# Fitting a minibinder to a bacterial MerR family regulator

The site on this MerR family transcriptional regulator poses a mixed chemical problem. Its helices present aromatic and aliphatic side chains among acidic and basic ones, so a binder must cover greasy surface while accommodating the charges around it. Here a 79-residue helical minibinder is altered step by step, and each variant is compared with the working design, the best one so far. All structures and binding outcomes come from computation rather than experiment.

Target sequence: MTGKTMTIGLLARRFGLSRSTLLYYDSIGLLAPSGRSRANYRRYTEDDARRLEMICMYRQLGLSLSAIARILLSPPDSLREVLEKRLLELGREISQLREQQHVIIRMLNDDTLRDRYPVLDGQSWASLLRAAGLDDEGLVRWHKGFEKLSPLSHQEFLEGLGITGDEIDRIREWSRE

Starting binder: MSAEEFVFDKVKEFVGDDFDEEEGRKLVREVLQELRENGIGAVVDFLRDKLNEEHPELAGYLIPLAYIAYRRERRARRR

Modelled complex:
Amino acid sequence: MTGKTMTIGLLARRFGLSRSTLLYYDSIGLLAPSGRSRANYRRYTEDDARRLEMICMYRQLGLSLSAIARILLSPPDSLREVLEKRLLELGREISQLREQQHVIIRMLNDDTLRDRYPVLDGQSWASLLRAAGLDDEGLVRWHKGFEKLSPLSHQEFLEGLGITGDEIDRIREWSRE
Amino acid sequence: MSAEEFVFDKVKEFVGDDFDEEEGRKLVREVLQELRENGIGAVVDFLRDKLNEEHPELAGYLIPLAYIAYRRERRARRR
Repeated sequence: MTGKTMTIGLLARRFGLSRSTLLYYDSIGLLAPSGRSRANYRRYTEDDARRLEMICMYRQLGLSLSAIARILLSPPDSLREVLEKRLLELGREISQLREQQHVIIRMLNDDTLRDRYPVLDGQSWASLLRAAGLDDEGLVRWHKGFEKLSPLSHQEFLEGLGITGDEIDRIREWSRE
Repeated sequence: MSAEEFVFDKVKEFVGDDFDEEEGRKLVREVLQELRENGIGAVVDFLRDKLNEEHPELAGYLIPLAYIAYRRERRARRR
């Protein structure tokens, strides 16, 4: 073994992980040490550290260890499949959290909170228009038509969706093109 | 101005003279009632069944206008 290596303890401290976590990663083949000392202690290289950095990044995205293993062993096709699946899962979680918000707001029965957290938002509205048959060009035509019909109503509707003033300005600017 | 009047006036601007006033006012009332009772998703389903495929853009403006009017009603009740 050439070049600098580090112990399991040093690698764990570097990444804020336990020794037990790294031992487990080794046991399942996710991150094996590149070598062993004369006393048979695990030795990790900087390449091993870079691999661990990738594992940690995927963990922060909420990927399972099995999904990460598939990505690292069979990268091109596995990565797209895993990330697309995770994106769908995140979409469902966001929808569930928004429903919880709306339930709490109804229980509190406070008109100020209802105005701050409207039932309809920009993603929900876009989804409704897509369900009605509008593609991306259709959504752009819809915004342009609304701006032509009533600039004040277009502004008020976008505010009702909870869209920030800066984003509303951008939408209305290109709606006038 | 009432929610019904606001929405009807704006829809009439879009559709013009071909929009029967009595049937248009009835449609606006039904949309506002559906919105108040069952929410925006139910209104989309309701209008899709009623407006046929020839005029999907009408639903796309009627729904936002009804939503604006609904929100104005809620703000007015708080005063």

Replacements are always in the binder, and residues numbered above 79 belong to the target. At the start, the binder's fourth helix supplies most of the interface, lying against target W125, W142, F146 and F157.

## Step 1

What does K10L, in the binder's first helix, do?

Result: The modelled interface deteriorates sharply. K10 only grazes target L149 and S150, yet with leucine there the binder has no reliable placement. Such light contacts do not explain so large a loss.

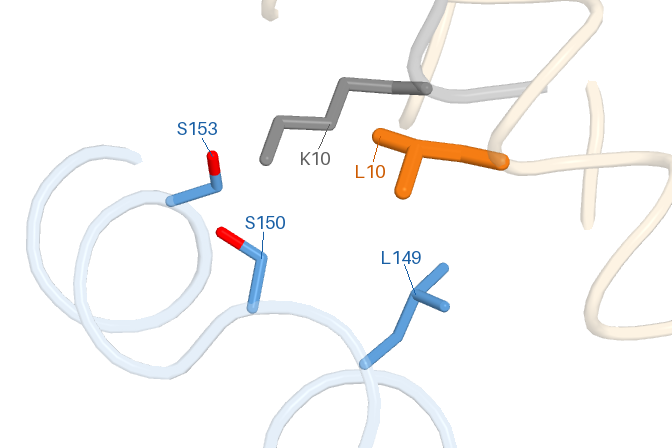
K10L near target L149, S150 and S153, with the old side chain gray, the new one orange and target residues blue. Dashes in these pictures mark polar contacts in a single prediction; a bond that most other predictions lack is treated as absent in the text.

## Step 2

How does R72H+R75H, in the fourth helix, fare?

Result: Predicted affinity decreases greatly. Both arginines form salt bridges with target E156, and the variant cannot be positioned with confidence. Histidine is shorter and mostly uncharged, so it probably cannot sustain these pairings, though the two replacements cannot be judged separately.

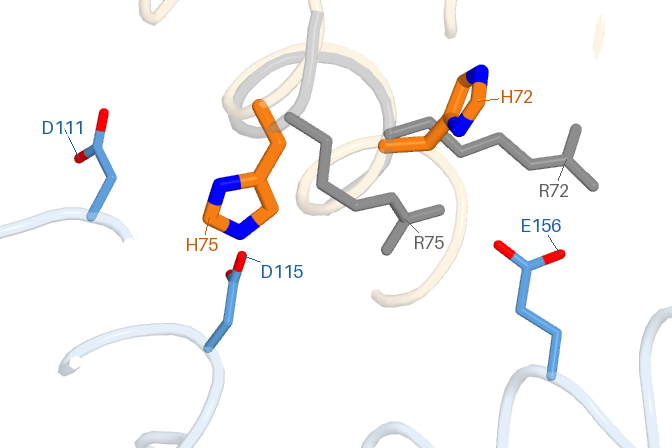
R72H+R75H, laid onto the earlier design's pose, with target D111, D115 and E156.

## Step 3

What follows from F14I, in the first helix?

Result: Predicted binding is about the same. Isoleucine rests against target L149 as phenylalanine does, suggesting that this hydrophobic contact does not require a ring. The working design keeps F14.

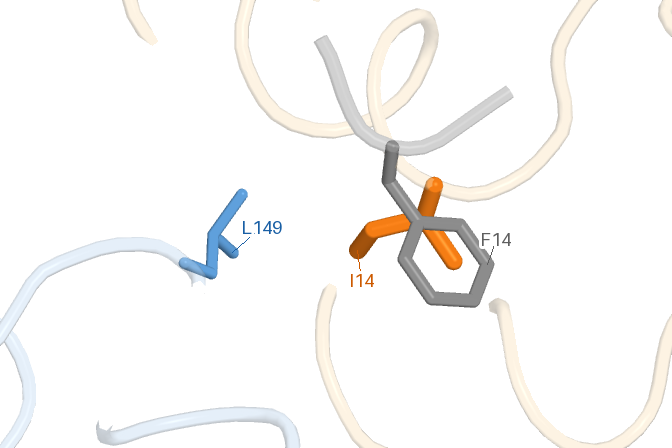
F14I beside target L149.

## Step 4

How does the fourth helix respond to R71Y?

Result: The predicted effect is strongly negative. R71 makes only faint contact with target G160, but the tyrosine variant finds no dependable binding position. With target D115, E156 and E159 nearby, losing a positive charge may matter more than that contact suggests.

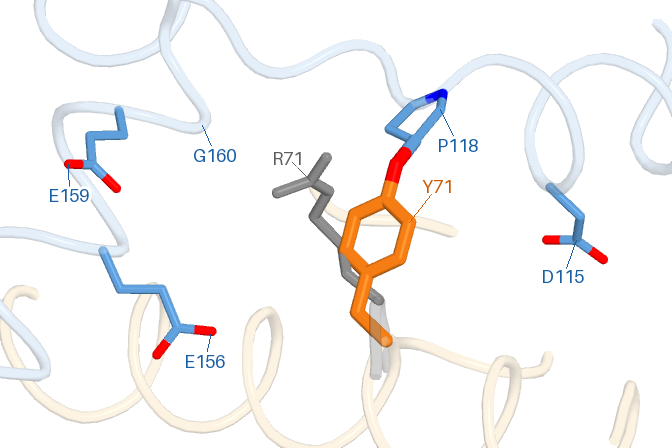
R71Y with target D115, P118, E156, E159 and G160.

## Step 5

What happens with P64A, in the middle of the fourth helix?

Result: The modelled interface improves greatly. Alanine keeps proline's packing against target W125, F146 and F157 and also meets W142. Elsewhere, binder E57 gains a salt bridge with target R141, Y61 gains a hydrogen bond to the F146 backbone, and P56 reaches G133, while G60 loses its backbone hydrogen bond to W142.

Proline lacks the amide hydrogen that a regular helix uses, so alanine plausibly lets this helix settle more closely into the aromatic patch. P64A joins the working design.

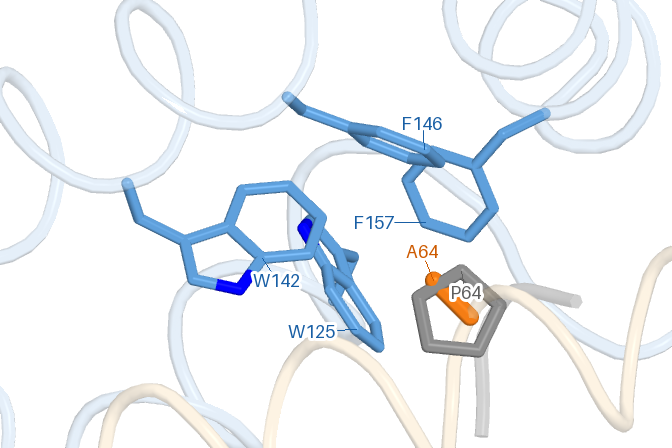
P64A among target W125, W142, F146 and F157.

## Step 6

What does R71F do to the working design?

Result: It is predicted to impair binding severely. R71 now lies against target G160, whereas phenylalanine holds no consistent contact. Both aromatic replacements at this position do poorly, suggesting that a flexible, positive side chain better suits these acidic surroundings. R71 stays.

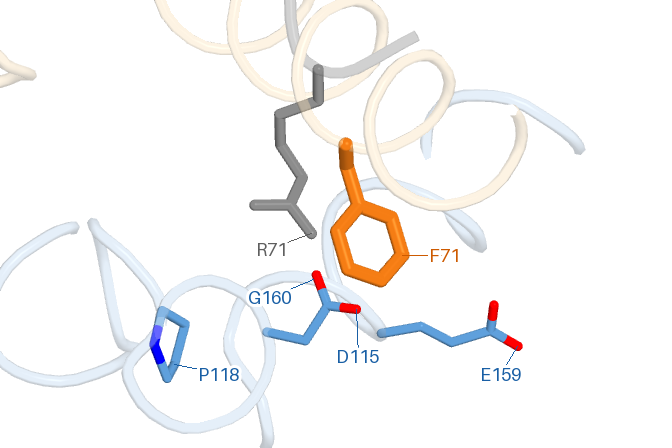
R71F with target D115, P118, E159 and G160.

## Step 7

How does F14W+Y61R, spanning the first and fourth helices, fare?

Result: A large decrease in affinity is predicted. W14 still contacts target L149. Y61, however, packs against target W142, G145 and F146 and hydrogen-bonds to the backbones of W142 and F146, while arginine merely brushes W142. That loss is the likelier cause, although F14W may contribute.

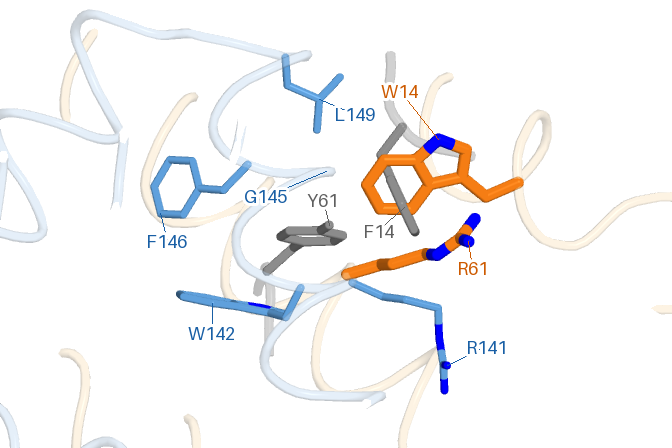
F14W+Y61R with target R141, W142, G145, F146 and L149.

## Step 8

What comes of R78Y, near the binder's C-terminus?

Result: The predicted effect is essentially neutral. Arginine contacts target D111 and forms a salt bridge with D115. Tyrosine gives up the bridge but hydrogen-bonds to the D111 backbone and packs against D111 and T112. Either the exchange is even or this position contributes little. R78 is retained.

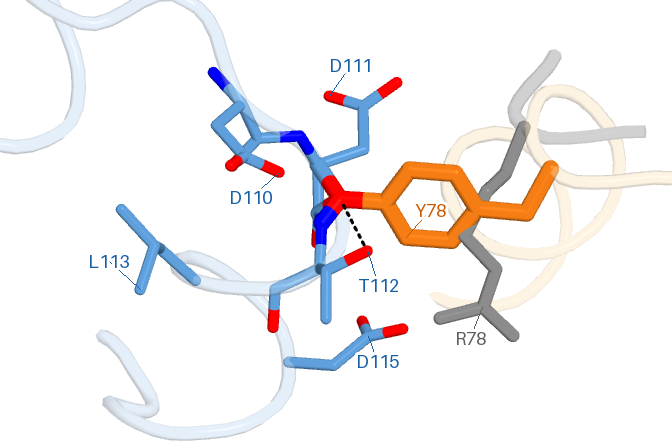
R78Y with target D110, D111, T112, L113 and D115.

## Step 9

What is the effect of Y61W, in the fourth helix?

Result: The modelled interface deteriorates badly. Tryptophan still covers target W142, G145 and F146 and even reaches L149. But tyrosine's hydrogen bonds to the target backbone disappear, and binder A64 loses contact with F146. The position appears to need tyrosine's particular size and hydrogen bonding, which a larger ring does not reproduce. Y61 stays.

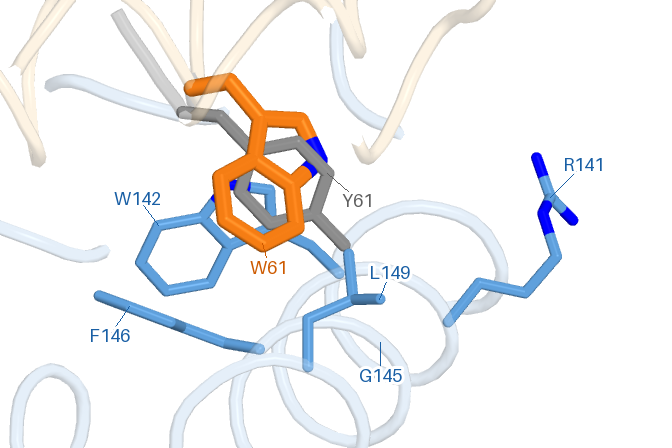
Y61W with target R141, W142, G145, F146 and L149.

## Step 10

How does G60E, in the same helix, fare?

Result: Predicted affinity decreases steeply. Glycine lightly touches target W125, L129 and W142, and the glutamate variant has no trustworthy bound arrangement. A charged side chain probably finds neither room nor a polar partner against this hydrophobic surface.

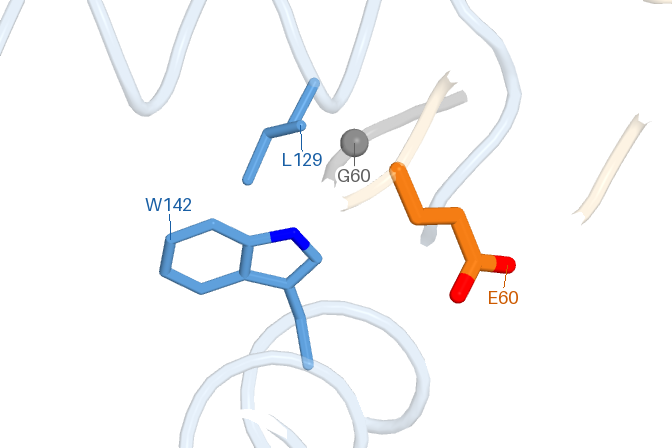
G60E beside target L129 and W142.

## Step 11

What follows from E57R+R72V, toward opposite ends of the fourth helix?

Result: The pair is predicted to impair binding heavily. E57 forms a salt bridge with target R141 and R72 with target E156; after the replacements, the binder's placement is uncertain. Reversing one charge and removing the other would undo both pairings, but their shares of the loss are unresolved.

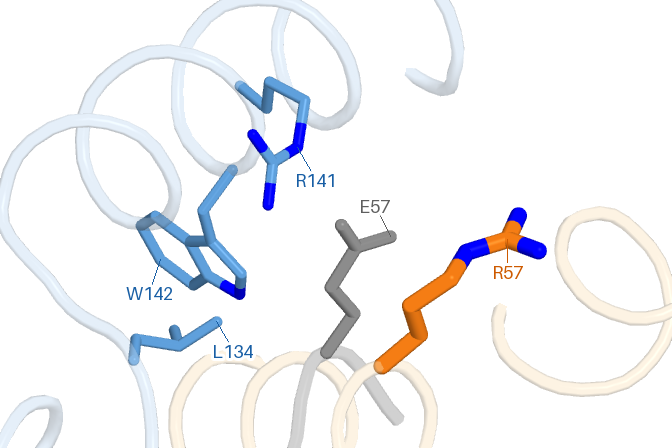
E57R, laid onto the earlier design's pose, with target L134, R141 and W142.

## Step 12

What does R78N do at the end of the fourth helix?

Result: The modelled interface is no better or worse. Asparagine loses the salt bridge with target D115 and only skims D111. Together with step 8, this suggests that the bridge from position 78 is dispensable. The working design is unchanged.

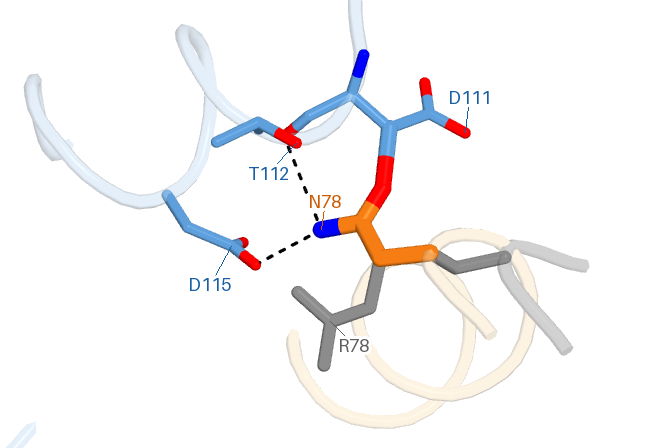
R78N with target D111, T112 and D115.

## Step 13

How does E57K, near the start of the fourth helix, fare?

Result: The predicted effect is negative and large. The salt bridge with target R141 vanishes, and lysine makes only glancing contact with L134 and W142. Binder I40 and P56 also lose their packing against target L128 and G133, respectively. This single replacement supports the inference that an acid suits the position facing R141 and a positive charge does not.

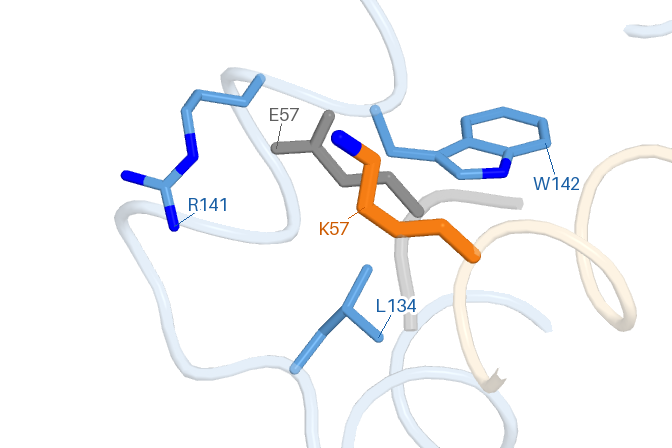
E57K with target L134, R141 and W142.

## Step 14

What comes of K10D+R75I, in the first and fourth helices?

Result: Predicted affinity decreases. Aspartate trades lysine's packing against target S150 for a hydrogen bond to S153. Isoleucine loses the salt bridge with E156 and keeps no stable contact, and binder R74 stops packing against target R114. The missing bridge may outweigh the new hydrogen bond, but either replacement could be responsible.

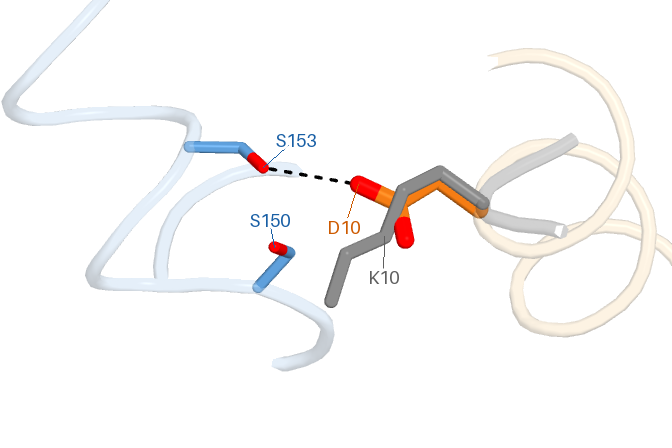
K10D beside target S150 and S153.

## Step 15

What is the effect of I68H, in the fourth helix?

Result: The modelled interface deteriorates greatly. Isoleucine fits against target S153, E156 and F157, whereas the histidine variant cannot be placed reliably. A flat, polar ring is probably a poor substitute for a branched hydrocarbon beside F157.

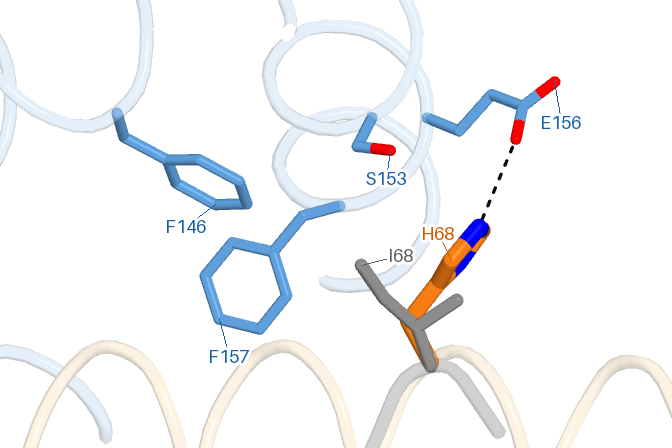
I68H with target F146, S153, E156 and F157.

## Step 16

How does V44N+R74Y, in the third and fourth helices, fare?

Result: The pair is predicted to improve binding. V44 packs against target L128 and A131, while asparagine only grazes L120 and L128. R74 sits close to the like-charged target R114; tyrosine packs against both R114 and D111, plausibly relieving repulsion.

The binder also shifts on the target. Its F14 reaches G145, I40 moves from L128 to R98, and N38 gains a backbone hydrogen bond to R106. P56 loses contact with G133, and Y61 loses its hydrogen bond to the F146 backbone. Neither replacement can be credited alone, and both enter the working design.

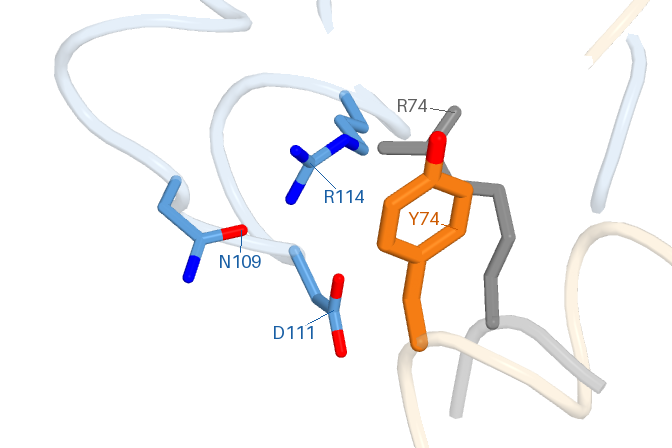
R74Y with target N109, D111 and R114.

## The resulting design

The best design overall carries V44N+P64A+R74Y. Its interface is modelled with confidence, and it is predicted to bind far better than the starting binder.

Final binder: MSAEEFVFDKVKEFVGDDFDEEEGRKLVREVLQELRENGIGAVNDFLRDKLNEEHPELAGYLIALAYIAYRREYRARRR

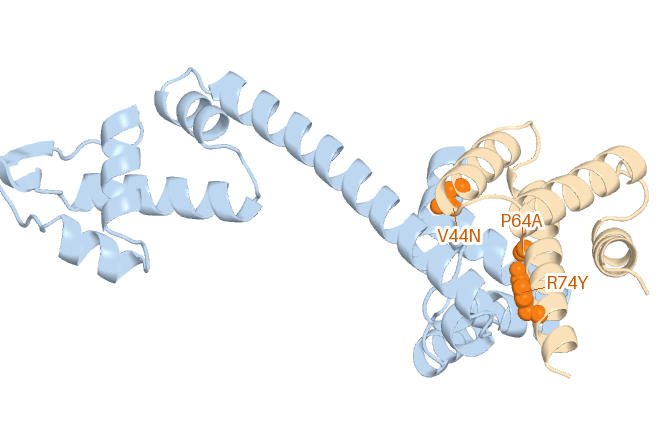
The whole final complex, with the target pale blue, the binder pale orange and side chains that differ from the start as orange spheres.

## What this target wants

The predictions favor a regular fourth helix lying across target W125, W142, F146 and F157. On the binder, that means glycine at 60, tyrosine at 61 for packing and hydrogen bonding, a small alanine at 64 and a hydrophobic isoleucine at 68. In the final model, binder Y67 and the third helix's I40, L47 and L51 extend the packing, though none was varied.

Around this core, the predictions favor complementary charges: binder E57 opposite target R141, and R71 toward the acidic patch, where it finally pairs with D115. Keeping R72 near target E156, along with R75, also looks prudent, although both were changed only in combinations. Tyrosine at 74, beside target R114, is favored together with asparagine at 44. Binder position 14 tolerates isoleucine, and 78 tolerates tyrosine or asparagine.

The predictions argue against proline at 64, glutamate at 60, tryptophan at 61, histidine at 68, a positive charge at 57, aromatic rings at 71 and, for reasons the contacts leave unclear, leucine at 10.